# Fitting a helical minibinder to TFIID

A broad β-sheet is an awkward surface to grip: a binder must cover its exposed hydrophobic side chains while accommodating the polar groups among them and the charges around them. The target here, transcription factor TFIID from Colletotrichum, posed that problem to a 63-residue helical minibinder.

Target sequence: MVTTITEWYRNVVVTATTGCRLDLQLISTHARNAEYNPKRFAAVIMRIREPKTTALIFASGKMVVTGAKAQRDAWTACRKFSRILQKLGFSTEIADFKVQNIVSSFDCKFPIRLEGIALAKFGSVSYEPELFPGLVYRVQIPKVVVLMFASGKVVLTGAKSKDDIYRAFSAIWPWLQGFRVIHDKSISQTNGH

Starting binder: MSEEEMIKAIIFLTSFFPVFLEIFGGKYSKEQLKEMFRQAVYGISPEYKNDKDVDKLIDKMFA

Here is the predicted structure of the unmutated complex.
């Protein structure tokens, strides 16, 4: 089970610095894969295909890289974005690489009684199905937010490592099993009431 | 909103949006998806509730 957690990764988002200030207008003018509209957004949006990722690049030299499904790919992407900037004449060197968020999901393969969880875990969950169909549970240590859906799909966000995800999963797995929806027509028929 | 606050919001929104669309895309109208997404964002990060800058970012993601 722990060895398969990286298969749950859906998005690994990282930050890094390039070590120098950047001329965003110059980048947008000379890079074919860049979008920049400073009236709408104060960053250059740049994309690469391999790994398929998007960088948001700020004049300070900071960048946010999203879309990777592995930490290795996020690092490779940071290096490729830095190389593009170097070819444009900026003396970039990637520093302060940090995993900021790993969004992961799995399917527990059975429907879940979300109302049952909400009643049993009073005070630690939020479930307002009229507004959002998912139950929101905040794990405090590690700081991870879990979304549970009646279909059995589960999303974890806010993790910064595989260990964060393992710990959050371990905390919620007994709940998911304990609140499995069971088609219990046999109990209803047996009682006769 | 400061650059650091904008980066934090961007990290969260861009992390979650593709997964949200995987779950709900194709089931709802664009307007329904935007409101559902906004409510999910507020549920996950209550500090963004009534944050006009975050609301603008969400609007841009659905433009």
């Amino acid at each position: 089970m722990v060895t398969t957690i990286t298969e749950w990764y859906r998005n690994v988002v990282v930050t890094a610095t390039t070590g120098c200030r950047l001329d965003l207008q110059l980048i947008s003018t000379h890079a074919r894969n860049a979008e920049y509209n400073p009236k709408r957004f104060a960053a250059v949006i740049m994309r690469i295909r391999e790994p398929k990722t998007t960088a948001l690049i700020f004049a300070s030299g900071k960048m946010v890289v999203t879309g990777a499904k592995a930490q290795r790919d996020a690092w490779t992407a940071c290096r490729k974005f830095s190389r593009i900037l170097q070819k444009l004449g900026f003396s970039t060197e990637i520093a302060d690489f940090k995993v900021q968020n790993i969004v992961s999901s799995f399917d527990c393969k059975f429907p879940i009684r979300l109302e049952g969880i909400a009643l049993a875990k009073f005070g630690s969950v939020s479930y307002e199905p009229e507004l959002f169909p998912g139950l929101v549970y905040r794990v405090q240590i590690p700081k991870v937010v879990v979304l549970m859906f009646a279909s059995g799909k589960v999303v974890l966000t806010g993790a910064k490592s595989k260990d964060d995800i393992y710990r959050a999963f371990s905390a919620i797995w007994p709940w998911l099993q304990g609140f499995r929806v069971i088609h219990d027509k046999s109990i209803s028929q047996t009682n006769g009431h | 909103m400061s650059e650091e606050e904008m980066i934090k919001a961007i990290i969260f929104l861009t992390s979650f949006f593709p997964v949200f669309l995987e779950i709900f895309g194709g089931k709802y109208s664009k307007e329904q998806l935007k409101e559902m997404f906004r409510q999910a964002v507020y549920g996950i990060s209550p500090e963004y509730k009534n944050d006009k800058d975050v609301d603008k970012l969400i609007d841009k993601m659905f433009a």

All structures were predicted, and every verdict on binding was computed from them rather than measured. Each round made replacements in the template, meaning the best design up to that point.

## Round 1: E4L/M6W

In the binder's first helix, E4 formed a salt bridge with target K62, while M6 grazed target F41 and F58. Predicted affinity was reduced after E4L/M6W. The variant could not be placed reliably on the target, and neither replacement could be blamed individually.

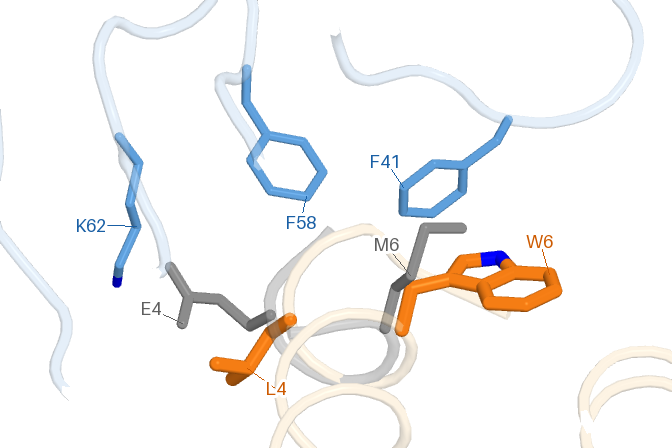
E4L/M6W near target F41, F58 and K62, with old side chains gray, new ones orange and target residues blue. The close-ups each come from a single predicted structure, whose polar contacts are dashed; the text goes by what most predictions agree on, which may be fewer bonds.

## Round 2: P18L/Q39W

Binder P18 lightly touched target N11, and Q39, in the second helix, rested on target L131. Introduced together, P18L/Q39W was a setback for modelled binding. No dependable bound arrangement emerged to explain why.

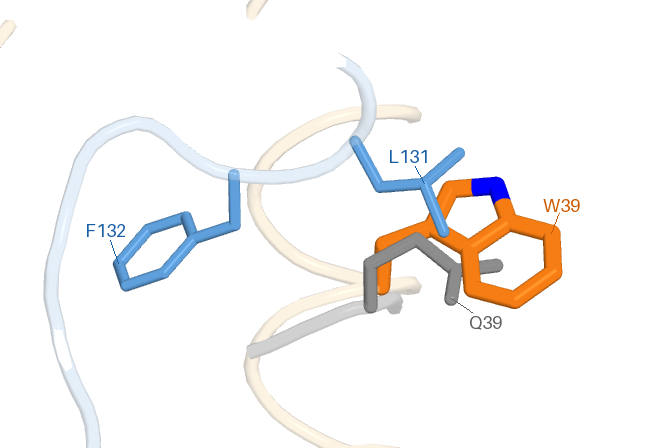
Q39W beside target L131 and F132.

## Round 3: I10W/T14N

Binder I10 lay against target F41 and L56, while T14 met target T66 and made a backbone hydrogen bond to N11. With I10W/T14N, the predicted complex weakened. Its geometry was uncertain, though tryptophan may have crowded the site, or asparagine may have destabilized the first helix.

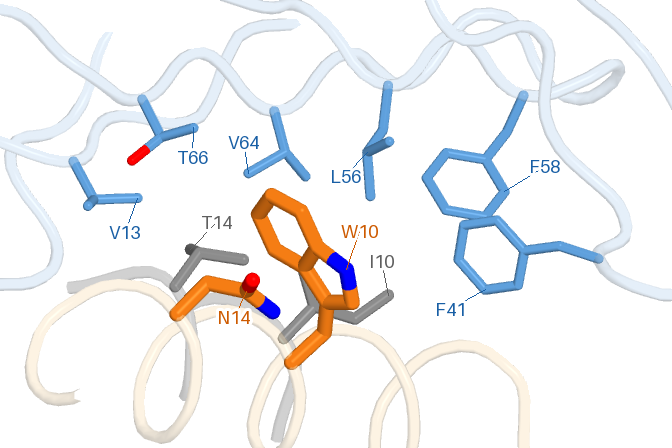
I10W/T14N among target F41, L56, V64 and T66.

## Round 4: T14S/S15V

Like T14, binder S15 made a backbone hydrogen bond to target N11, and it also touched and hydrogen-bonded to target N101. T14S/S15V was unfavorable for computed binding. The binder had no clear placement, possibly because this polar patch was disturbed.

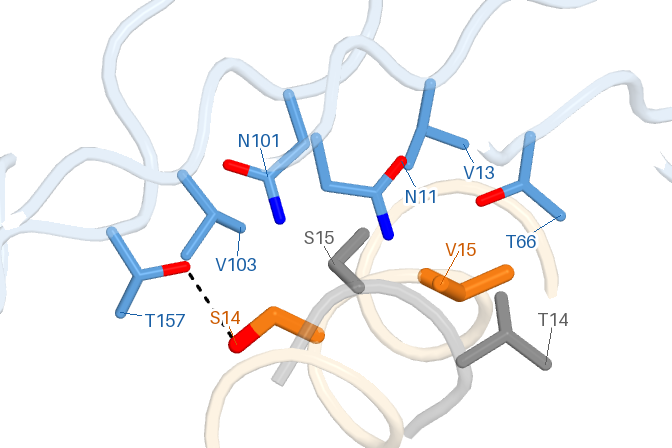
T14S/S15V facing target N11, T66 and N101.

## Round 5: S15V

S15V alone removed the hydroxyl beside target N101 while retaining binder T14. The mutant's predicted binding was diminished. Again no reliable complex formed in the model, suggesting that branched valine by itself fitted poorly against the sheet.

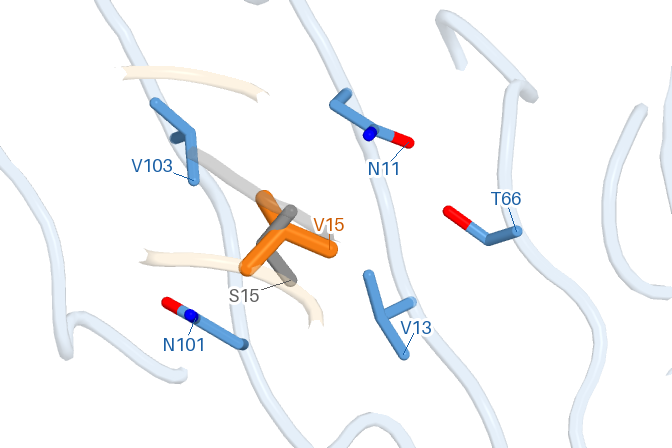
S15V near target N11, V13 and N101.

## Round 6: E4R

E4R reversed the charge of the binder residue paired with target K62. Predicted affinity was essentially unchanged, and the starting design remained the template. Arginine found no lasting partner, so the salt bridge appeared dispensable.

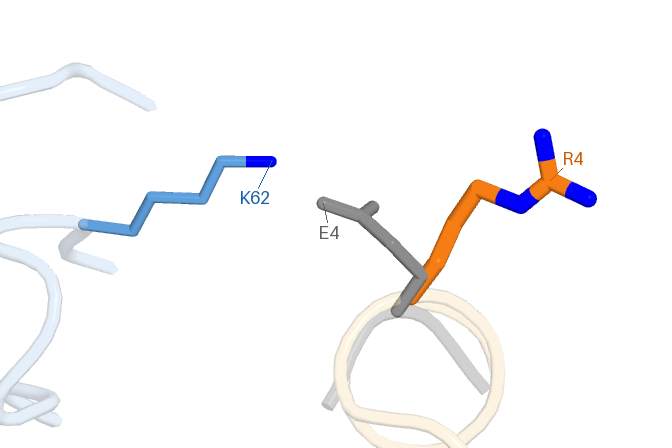
E4R beside target K62.

## Round 7: F12L/P18I

Within the first helix, F12 had no consistent target contact and P18 only brushed target N11. In this binder, F12L/P18I was a large improvement for predicted binding and became the template.

L12 likewise lacked a steady partner, and I18 merely skimmed target R10, N11 and G67. Elsewhere, binder M6 settled onto target F58, and S15 onto target V13. Proline cannot donate a helical backbone hydrogen bond, so its removal may have helped seat the helix, although F12L could also have contributed.

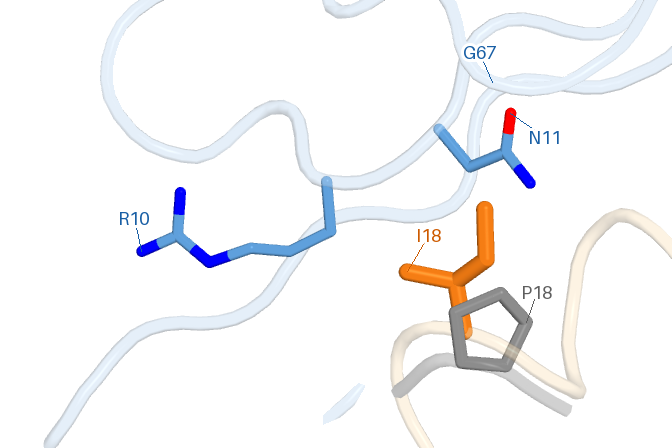
P18I near target R10, N11 and G67.

## Round 8: K60E

K60, in the binder's third helix, lay against target R40 and hydrogen-bonded to its backbone. Owing to K60E, the modelled complex strengthened greatly, and the replacement was carried forward. Glutamate kept the packing and formed a salt bridge with R40, probably turning repulsion between like charges into attraction.

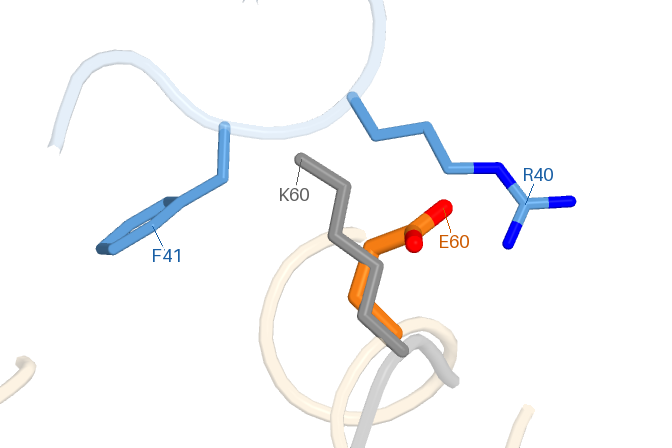
K60E beside target R40 and F41.

## Round 9: F24W

Binder F24, in the first helix, nestled against target F132, P133 and F149. F24W was strongly unfavorable for predicted binding. Tryptophan retained P133 and F149 but lost F132, while binder E4, I23 and P46 parted from target K62, K153 and R138, respectively. The larger ring likely shifted the binder.

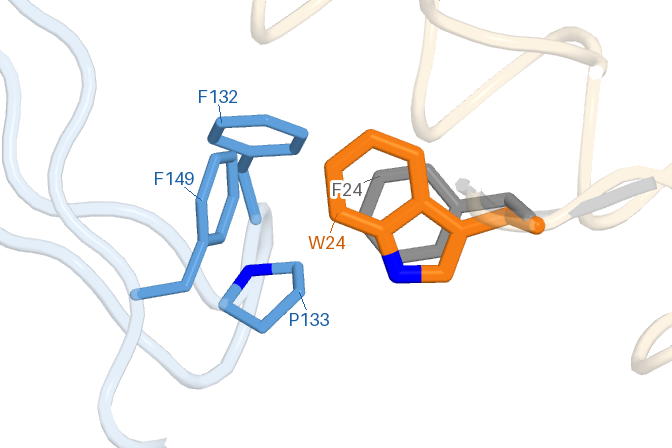
F24W among target F132, P133 and F149.

## Round 10: S15V

S15V was repeated in the current template, where serine touched target V13 as well as N11 and N101. This mutant's computed binding was sharply diminished. No trustworthy placement resulted, consistent with too little room for valine.

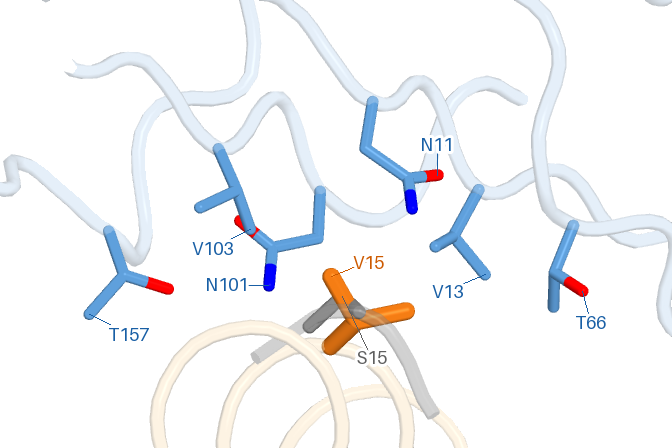
S15V facing target N11, V13, N101 and V103.

## Round 11: S15G

S15G removed the side chain that contacted target V13 and N101. Predicted affinity improved after this replacement, which joined the template.

Glycine preserved the backbone hydrogen bond to target N11. Binder I11 gained packing and a backbone hydrogen bond with target N101, and F20 reached target F132, although I44 lost its backbone bond to target R138. Glycine usually costs helix stability, but here it plausibly allowed a closer approach that valine obstructed.

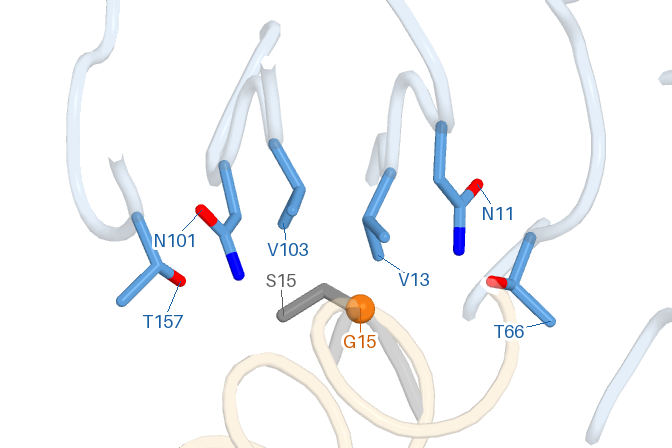
S15G near target N11, V13 and N101.

## Round 12: I44A

In the second helix, I44 covered target V145, L147 and T157. Introduced into the template, I44A was a major setback for modelled binding. Alanine reached only V145, and binder I23 lost target F149 and K153. A new salt bridge from binder E22 to target K69 apparently could not offset the lost burial.

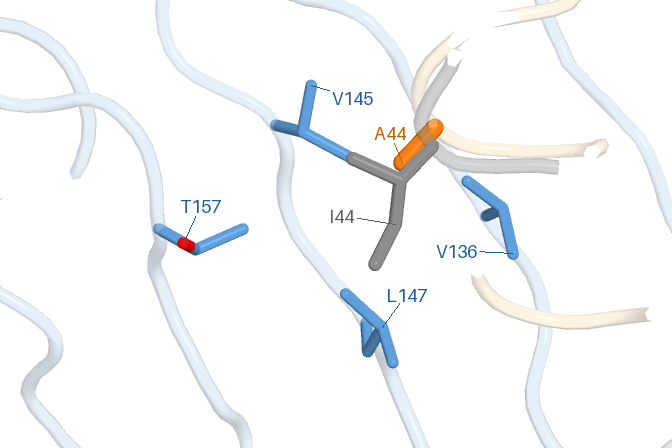
I44A opposite target V145, L147 and T157.

## Round 13: M6V

Binder M6 now leaned on target F41 and F58. With M6V, the predicted complex stayed about as strong as before, so the template kept methionine. Valine contacted both rings, suggesting that a smaller hydrophobic residue sufficed. Binder E22 also paired with target K69, without evident benefit.

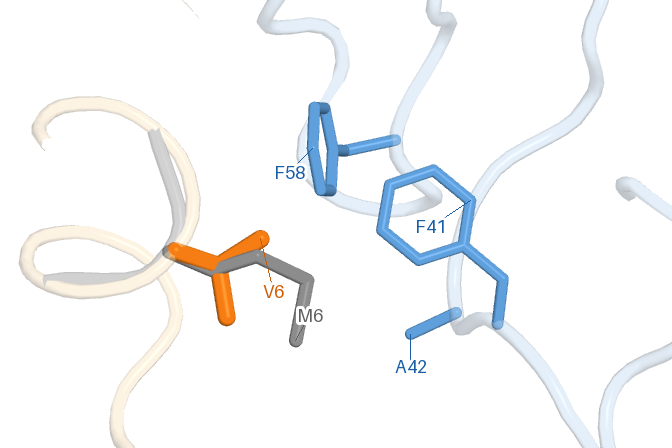
M6V beside target F41, A42 and F58.

## Round 14: E3S/V19M

In the first helix, E3 touched target F58 and hydrogen-bonded to S60, while V19 sat against target R10, V103 and V155. E3S/V19M was unfavorable for computed binding. Methionine added target Y9 and S104 to valine's partners, but S3 held no steady contact, and binder M6 left target F41 and F58. Losses near the helix's start may have outweighed the gains, though neither replacement was tested alone.

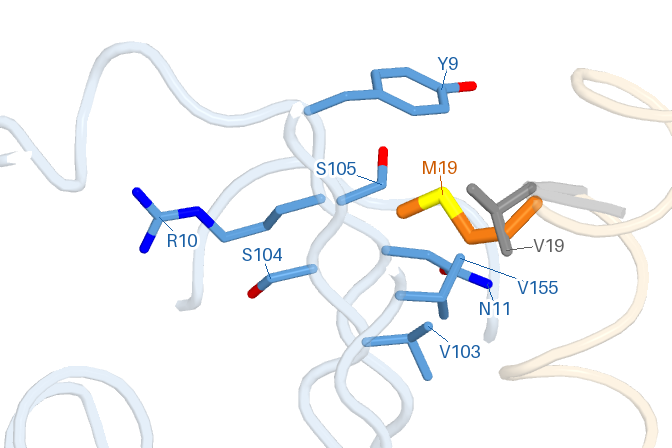
V19M among target Y9, R10, V103, S104 and V155.

## Round 15: E4W

E4W replaced a glutamate that had no persistent target contact in this template. The mutant's predicted binding was diminished. Tryptophan made no lasting contact either, leaving the decline unexplained.

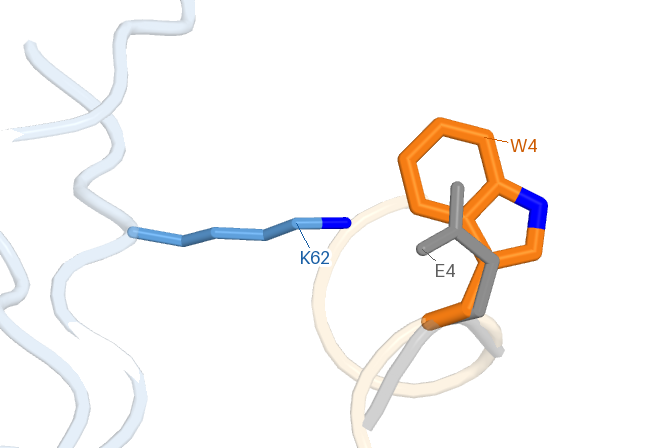
E4W near target K62.

## Round 16: A40W

A40, in the second helix, pressed its methyl group against target F132. Predicted affinity fell steeply after A40W. Tryptophan reached target F132, L147 and F149, but binder F20 and F24 both lost F132. Its bulk probably displaced rings that already fitted well.

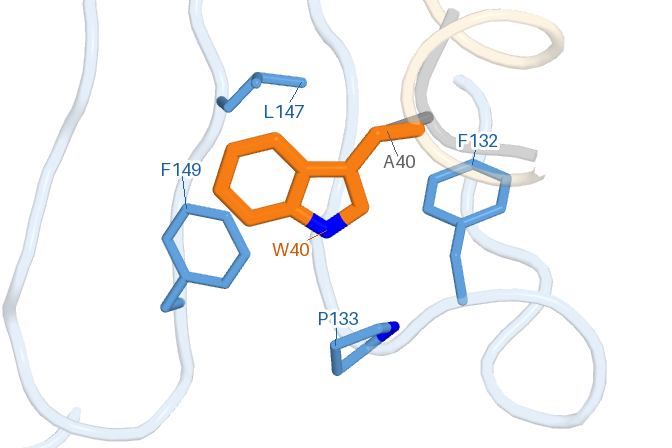
A40W among target F132, L147 and F149.

## The resulting design: F12L/S15G/P18I/K60E

The template from round 11 was the best overall, with predicted binding far better than that of the start.

Final binder: MSEEEMIKAIILLTGFFIVFLEIFGGKYSKEQLKEMFRQAVYGISPEYKNDKDVDKLIDEMFA

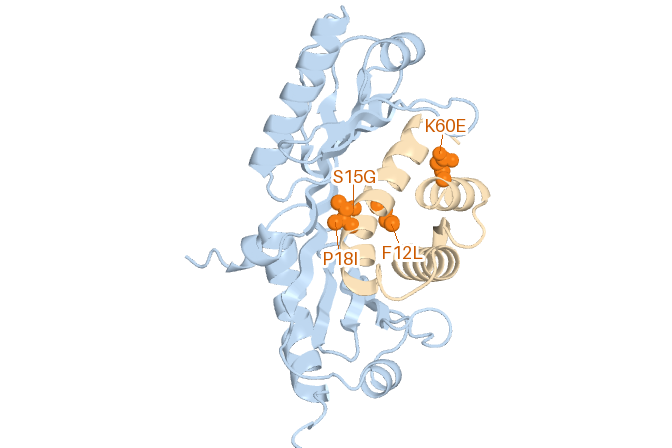
The final complex, with the target pale blue, the binder pale orange and the side chains changed by F12L/S15G/P18I/K60E as orange spheres.

## What this target wanted from a binder

The predictions favored a hydrophobic first helix lying along the sheet. Binder M6, I7 and I10 covered the patch around target F41, F58 and V64, with valine also tolerated at position 6. Binder I11 and V19 rested on target V13 and V103, respectively, while I11, T14 and G15 made backbone hydrogen bonds with target N101 or N11. Position 15 did best with glycine, followed by serine and then valine. Leucine at 12 and isoleucine at 18 were favored as a pair.

Around target F132, the models preferred phenylalanine at binder position 24 and a small alanine at 40. Position 44 called for a substantial aliphatic side chain, and position 60 for a negative charge facing target R40, whereas the charge at 4 mattered little. The predictions argued against branching at 15, trimming 44, and tryptophan at 4, 24 or 40.